# A helical minibinder against a bacterial GIY-YIG domain-containing protein

Target sequence: MHLDQQYFVYILASGLGGTLYVGVTNDLLGRVSLHREGVGSQFTAKYGVHRLVYYEVHEEIEQAIKREKQLKRWNRAWKIRLIEDQNPNWDDLFPKLA

Starting binder, 77 residues: DIDFLFTPINRRQYRRFRRIYRFLRRLFYRGLRAGAPNSILNALEDASEILEAKTQDYLIDNGFPPELAEEGFEDIQ

Backbone model:
Amino acid sequence: MHLDQQYFVYILASGLGGTLYVGVTNDLLGRVSLHREGVGSQFTAKYGVHRLVYYEVHEEIEQAIKREKQLKRWNRAWKIRLIEDQNPNWDDLFPKLA
Amino acid sequence: DIDFLFTPINRRQYRRFRRIYRFLRRLFYRGLRAGAPNSILNALEDASEILEAKTQDYLIDNGFPPELAEEGFEDIQ
């Protein structure tokens, strides 16, 4: 029996109402840490997109991939609604992972 | 919808960037499914994001509104 791997679909923001980035990973803490350090991602470093404002957990990889593709296609208003439904103040969620 | 902003030359470059981007994303998803080392996954994701950023710069330099350039390779409508 293997330990089940979890997958994360997440949204980064440059701040309240700022630039958004959607990603998928099997290591949320590690990947977001890289974004915050400005190492490894040119888009997020260029626009200062570091604040983790939304994430969701998936147990199945195909559901996570499907969801990430869906969110990447959404217009900005739909992404904002998704964020604000659970995080109305756009609080940085990264400290809660630690 | 943004087609009127493309010339034949800049449309050809945009399509080339999009094709490479899609290829990198396919490799990334394949690696993620396979449980590839994080160093490989990070490199593939970083490469696709570099291309996305270069495409946005290219579109802005060629007169596209920044809000449309932000969409990158997704639907712009």

The site on this GIY-YIG domain-containing protein combines strands, which carry Y10, Y21 and V24, with surrounding helices and loops. One helical region of the target supplies R31, H35, F43 and Y47. Another supplies I65, E68 and the basic residues K69, K72, R73 and R76. The starting binder meets this surface mainly with its second and third helices.

All structures and binding effects here are computed rather than measured, and may be mistaken. Each mutant is made from the running best and compared with it.

## E49M

E49M yields a binder predicted to grip the target more firmly than the starting design. In helix 3, the glutamate forms a salt bridge with target R31 and hydrogen bonds with Y21 and S41. Methionine gives these up, keeps the packing against target Y21 and F43, and adds H35, while binder E45 gains a hydrogen bond to target Y10. These aromatic surroundings probably suit a nonpolar side chain better than a carboxylate, which is costly to strip of water. E49M is carried forward.

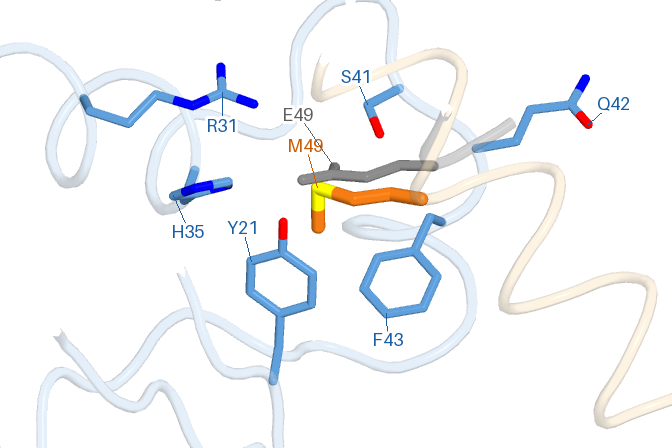
E49M, with the old side chain in gray, the new one in orange, and target residues including Y21, R31, H35 and F43 in blue. Throughout, dashed lines are the polar contacts of just the one model drawn; the text follows the consensus of the predictions, so the two can differ.

## N42H

Adding N42H to the binder should make binding little different. The helix 3 asparagine rests against target R31, and the larger histidine reaches L34 as well. The extra contact brings no clear benefit, so N42 stays.

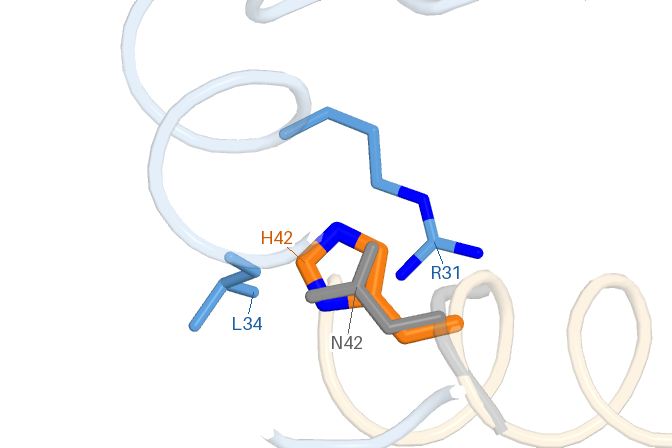
N42H beside target R31 and L34.

## E74D

E74D renders the modelled binder no more or less sticky toward the target. Shortening this loop side chain moves its contact from target K72 to R73, and binder D46 settles against target G40 and S41. The acid has a basic neighbor either way, which may explain the even exchange. E74 is retained.

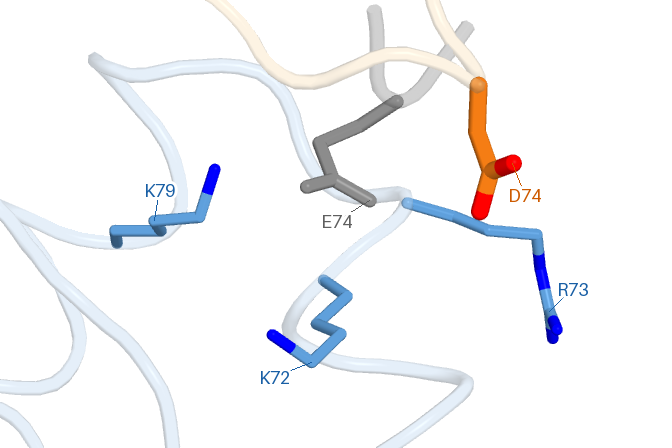
E74D with target K72, R73 and K79.

## Y29K

Y29K, in helix 2 of the binder, is predicted to weaken binding. Tyrosine lies across target I65, E68 and K69 and donates a hydrogen bond to E68. Lysine forms a salt bridge with E68 but keeps only the packing against I65. A flexible charge pair apparently cannot replace the broad surface of the ring, and Y29 stays.

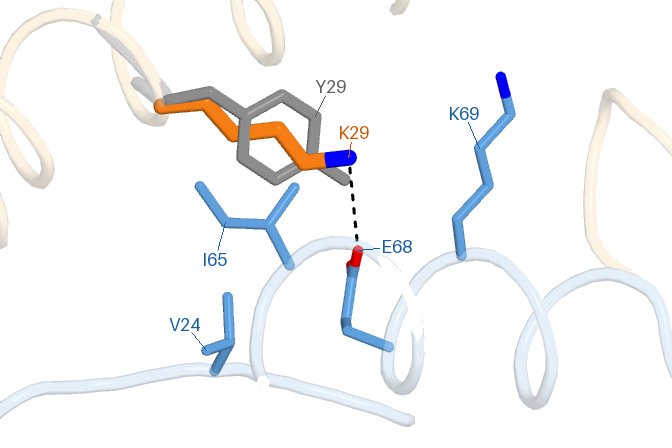
Y29K among target V24, I65, E68 and K69.

## E45L

E45L is computed to be unfavorable for binding. This helix 3 glutamate accepts hydrogen bonds from target Y10 and Y21 and pairs with the charge of R31. Leucine merely leans on R31, and a new hydrogen bond from binder N42 to that arginine does not make up the loss. Although only one turn from position 49, this position seems to need its polar network. E45 is kept.

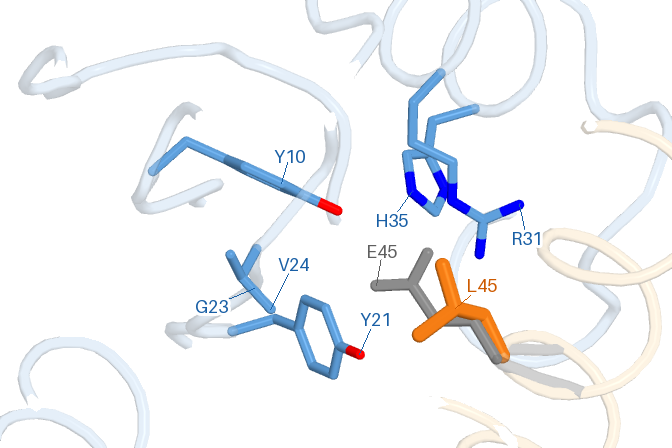
E45L with target residues including Y10, Y21 and R31.

## E71F

E71F yields a binder expected to hold the target about as firmly as the running best. The loop glutamate lies against target R76, whereas phenylalanine only grazes K72 and R73, probably burying too little of its ring to help. Binder E52 gains a salt bridge to target K72, and binder D46 meets target G40 and S41, without net benefit. The substitution is set aside.

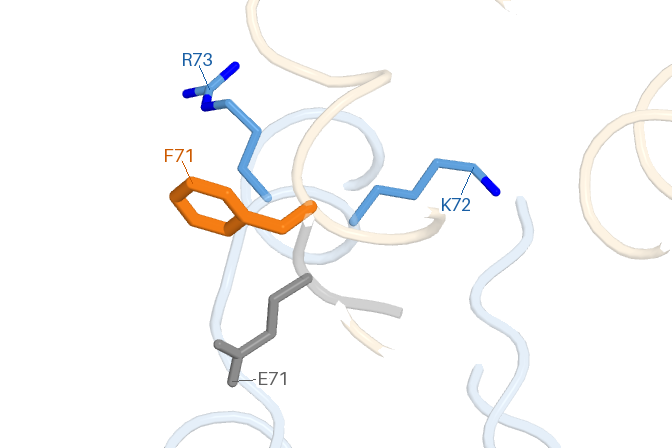
E71F near target K72 and R73, with the old binder superimposed on the new pose.

## E71S

Introducing E71S should leave binding much the same. Serine loses the contact with target R76 and scarcely reaches K72, while binder D46 again meets target G40 and S41. Since acidic, aromatic and small polar residues fare alike, position 71 appears to contribute little. E71 remains.

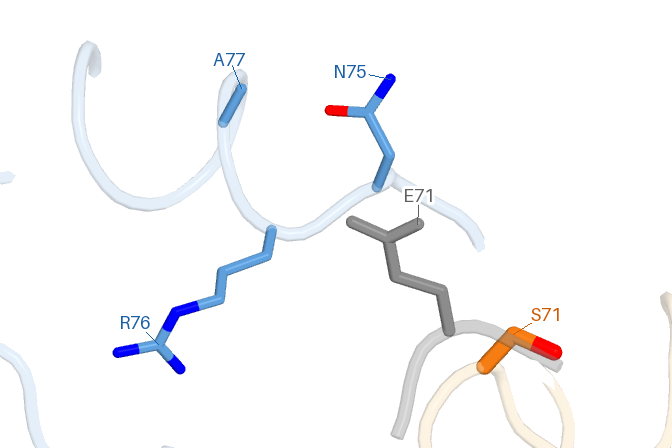
E71S near target N75, R76 and A77.

## M49V

M49V leaves the binder about equally sticky in the prediction. Valine keeps the packing against target Y21 and F43 but does not reach H35. This suggests that nonpolar character matters more than length at this helix 3 position. The running best keeps methionine.

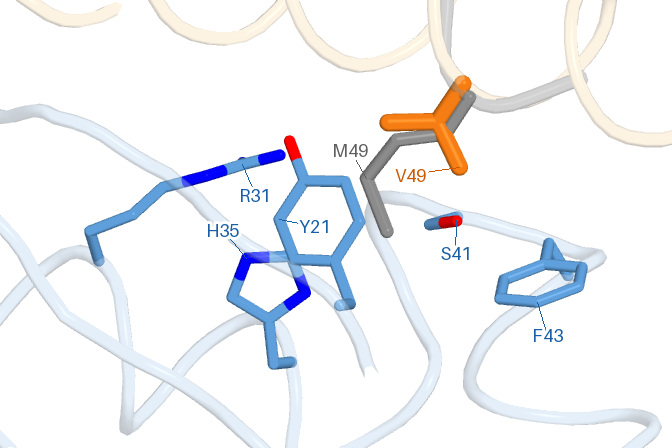
M49V with target residues including Y21, H35 and F43.

## N38R

N38R, in helix 3 of the binder, leaves predicted binding essentially as it is. Asparagine only brushes target N26 and D27. Arginine forms a salt bridge with D27, and binder E52 forms another with target K72. Such pairs may gain little over the hydration they replace. N38R is not carried forward.

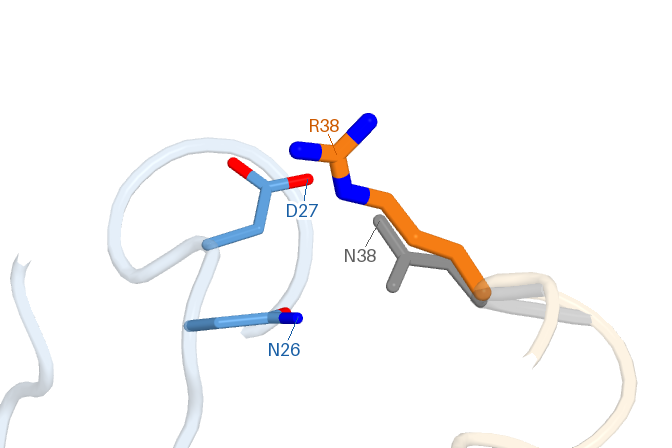
N38R beside target N26 and D27.

## D57E

D57E is predicted to be neutral for binding. At this helix 3 position, either acid forms a salt bridge with target K46 and a hydrogen bond with Y47. The added methylene preserves the same chemistry, and D57 stays.

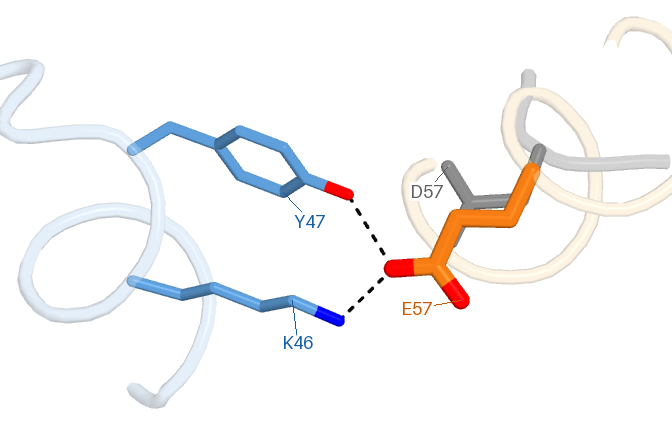
D57E with target K46 and Y47.

## L44V

L44V yields a binder whose computed grip roughly matches that of the running best. Neither side chain at this helix 3 position makes a lasting contact with the target. The hydrogen bond from binder E45 to target Y10 disappears, hinting that this one bond is dispensable. L44 is retained.

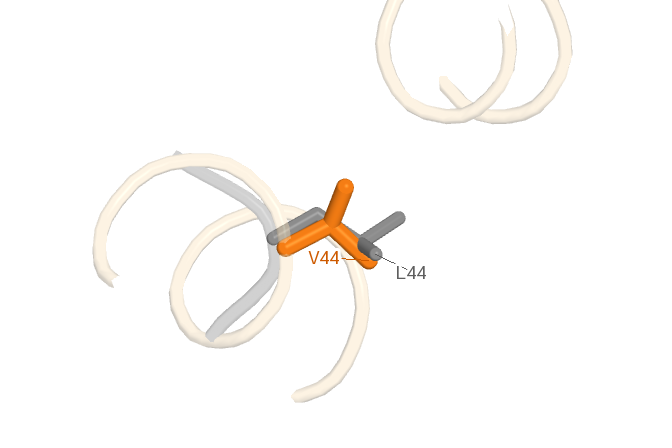
L44V, with no target residue close enough to be drawn.

## A53F

Adding A53F to the binder should make binding tighter. The helix 3 alanine hardly reaches target F43 and Y47, whereas phenylalanine fits against T19, Y21, Y47 and V49. The ring plausibly fills a largely nonpolar space that a methyl group leaves vacant. Nearby, binder E52 gains packing against target Y21 and a salt bridge to K72, while binder D57 loses its bridge to target K46. A53F joins the running best.

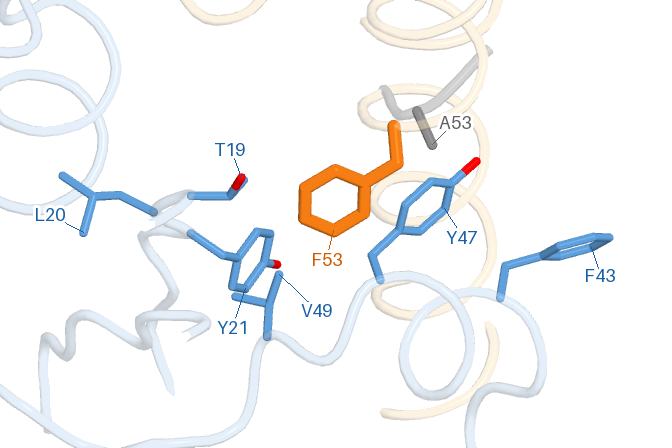
A53F among target residues including T19, Y21, F43, Y47 and V49.

## E70F

E70F renders the modelled binder stickier toward the target. In helix 4, it trades a salt bridge with target R76 for packing against K72 and R73. Lysine and arginine have long hydrocarbon stems, which likely offer the ring a useful surface despite their charged tips. The interface also adjusts: binder E67 meets target N75, binder F73 meets target K69, and binder F53 exchanges target V49 for F43. E70F is carried forward.

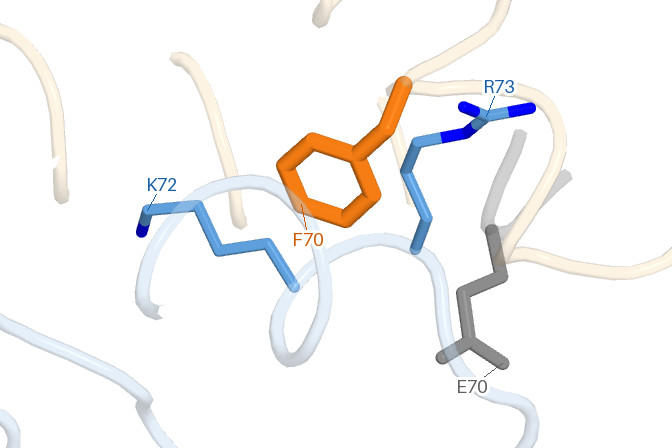
E70F beside target K72 and R73, with the old binder superimposed on the new pose.

## N38Q

N38Q, in helix 3, is expected to leave binding as it is. A hydrogen bond to target D27 gives way to one with N26, apparently an even trade, and binder L32 gains a contact with target T25. This mutant does not replace the running best.

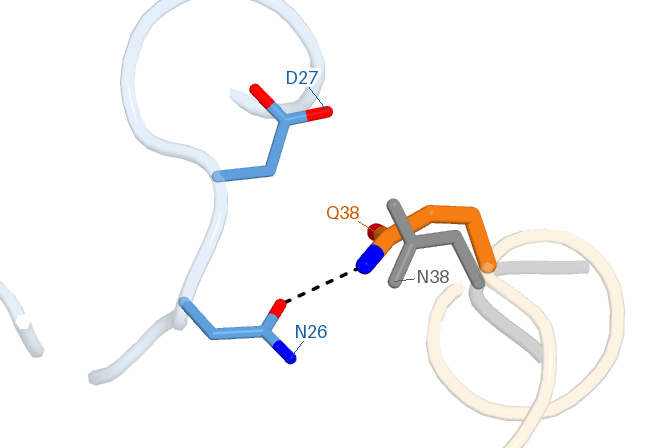
N38Q beside target N26 and D27.

## N38Q, I60E and F73Q

Together, N38Q, I60E and F73Q are predicted to be favorable for binding. Binder Q38 again bonds to target N26 in place of D27. Position 60, in helix 3, has no persistent target contact before or after. In the loop, Q73 keeps the phenylalanine's contacts with target K69 and R73 but loses K72. Elsewhere, binder L5, F6 and L32 gain packing against target F43, K46 and T25, respectively.

The new involvement of helix 1, through L5 and F6, may account for the gain. N38Q alone is neutral and the other two are not tested separately, so no single substitution can take the credit. All three are carried forward.

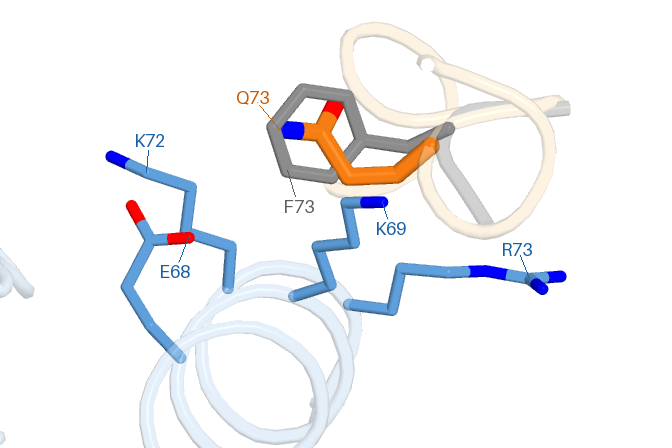
F73Q with target E68, K69, K72 and R73.

## Q38T, N42D and I76Y

Q38T, N42D and I76Y yield a binder predicted to grip less firmly than the running best. Threonine loses the hydrogen bond to target N26. Aspartate replaces a hydrogen bond to target R31 with a salt bridge, and loop residue 76 keeps its backbone hydrogen bond to target K69. The lost bond could matter, as could crowding another acid beside binder E45 and D46, but these effects cannot be separated. None of the three is kept.

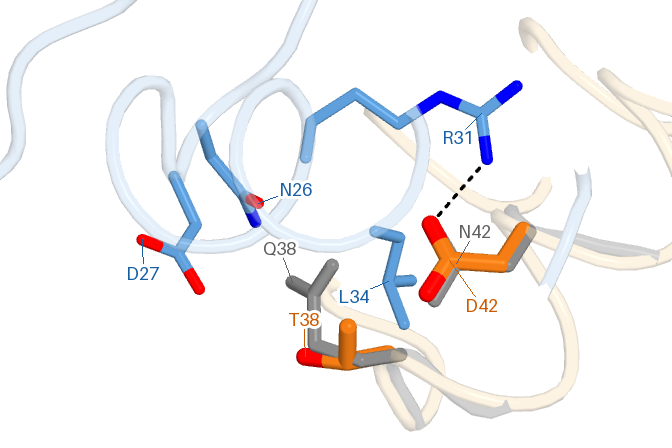
N42D and Q38T with target N26, D27, R31 and L34.

## Y21W, R25D and E67N

Adding Y21W, R25D and E67N to the binder should make binding weaker. In helix 2, the binder's own Y21 skims target K72, while tryptophan has no stable contact. R25D removes a like-charge approach to target K72, but also the salt bridge with E68. In helix 4, N67 stays against target N75, adds W74, and bonds to the backbone of R73 instead of R76. Binder I76 also loses its backbone bond to target K69. The broken salt bridge is a plausible cause, though no mutant isolates it. The running best is unchanged.

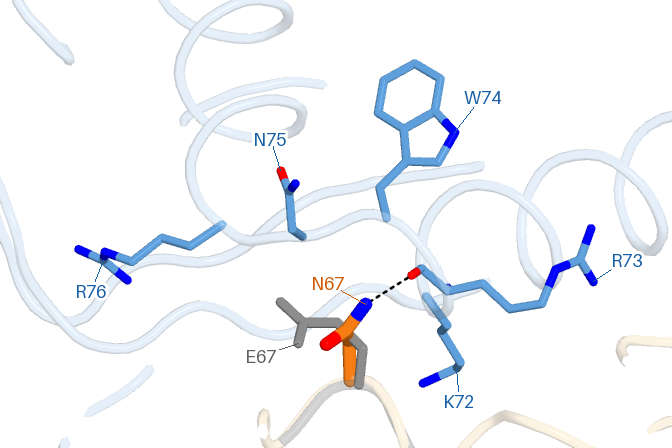
E67N with target K72, R73, W74, N75 and R76.

## E67Q

E67Q should render the binder neither more nor less sticky. Glutamine stays against target N75 but loses the hydrogen bond to the R76 backbone, while binder E74 gains a contact with target R73. Neither that bond nor the charge at position 67 seems essential. E67 stays.

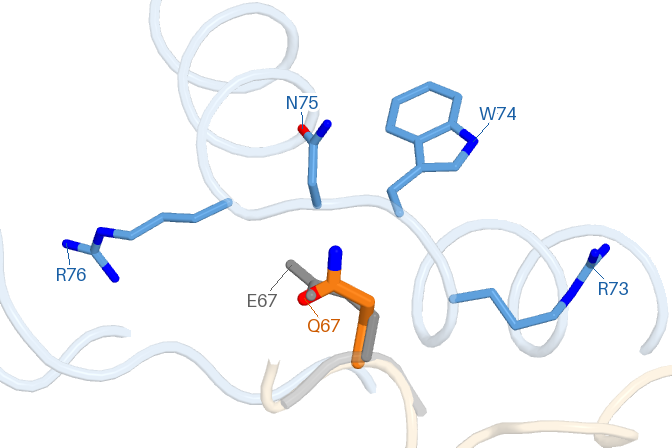
E67Q with target R73, W74, N75 and R76.

## The resulting design

The overall best carries N38Q, E49M, A53F, I60E, E70F and F73Q. It is predicted to bind far better than the starting design, and its interface is modelled with confidence.

Final sequence: DIDFLFTPINRRQYRRFRRIYRFLRRLFYRGLRAGAPQSILNALEDASMILEFKTQDYLEDNGFPPELAFEGQEDIQ

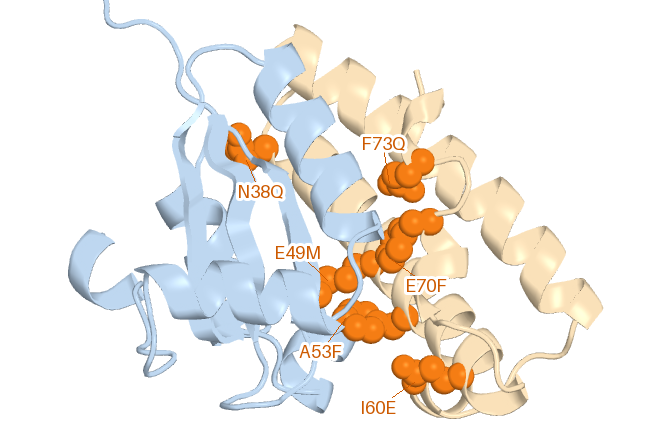
The whole final complex, with the target in pale blue, the binder in pale orange, and side chains that differ from the start as orange spheres.

## What this target wants from a binder

The predictions favor nonpolar side chains on helix 3 where it faces target Y21 and F43: methionine or valine at binder position 49, and phenylalanine at 53. Beside this patch they favor polar recognition, with binder E45 linking target Y10, Y21 and R31. Binder N42 and D46 also engage that arginine.

On helix 2, the predictions favor tyrosine at position 29, spread over target I65, E68 and K69. Around it, binder F28 and L32 cover target V24, while binder R25 and R33 pair with target E68 and E62, though none of these four is tested alone. On helix 4, phenylalanine at position 70 is preferred to glutamate, even against the basic target residues K72 and R73. Binder Q38, E60 and Q73 are supported only as a set.

The changes to avoid, according to the predictions, are trading the binder's Y29 ring for lysine, replacing its E45 with leucine and, less certainly, placing acids at positions 25 and 42. The single substitutions tried at binder positions 38, 42, 44, 57, 67, 71 and 74 make little difference, even when they add salt bridges. The clearest predicted gains come from placing nonpolar surface where it can pack closely while preserving the polar network around binder E45.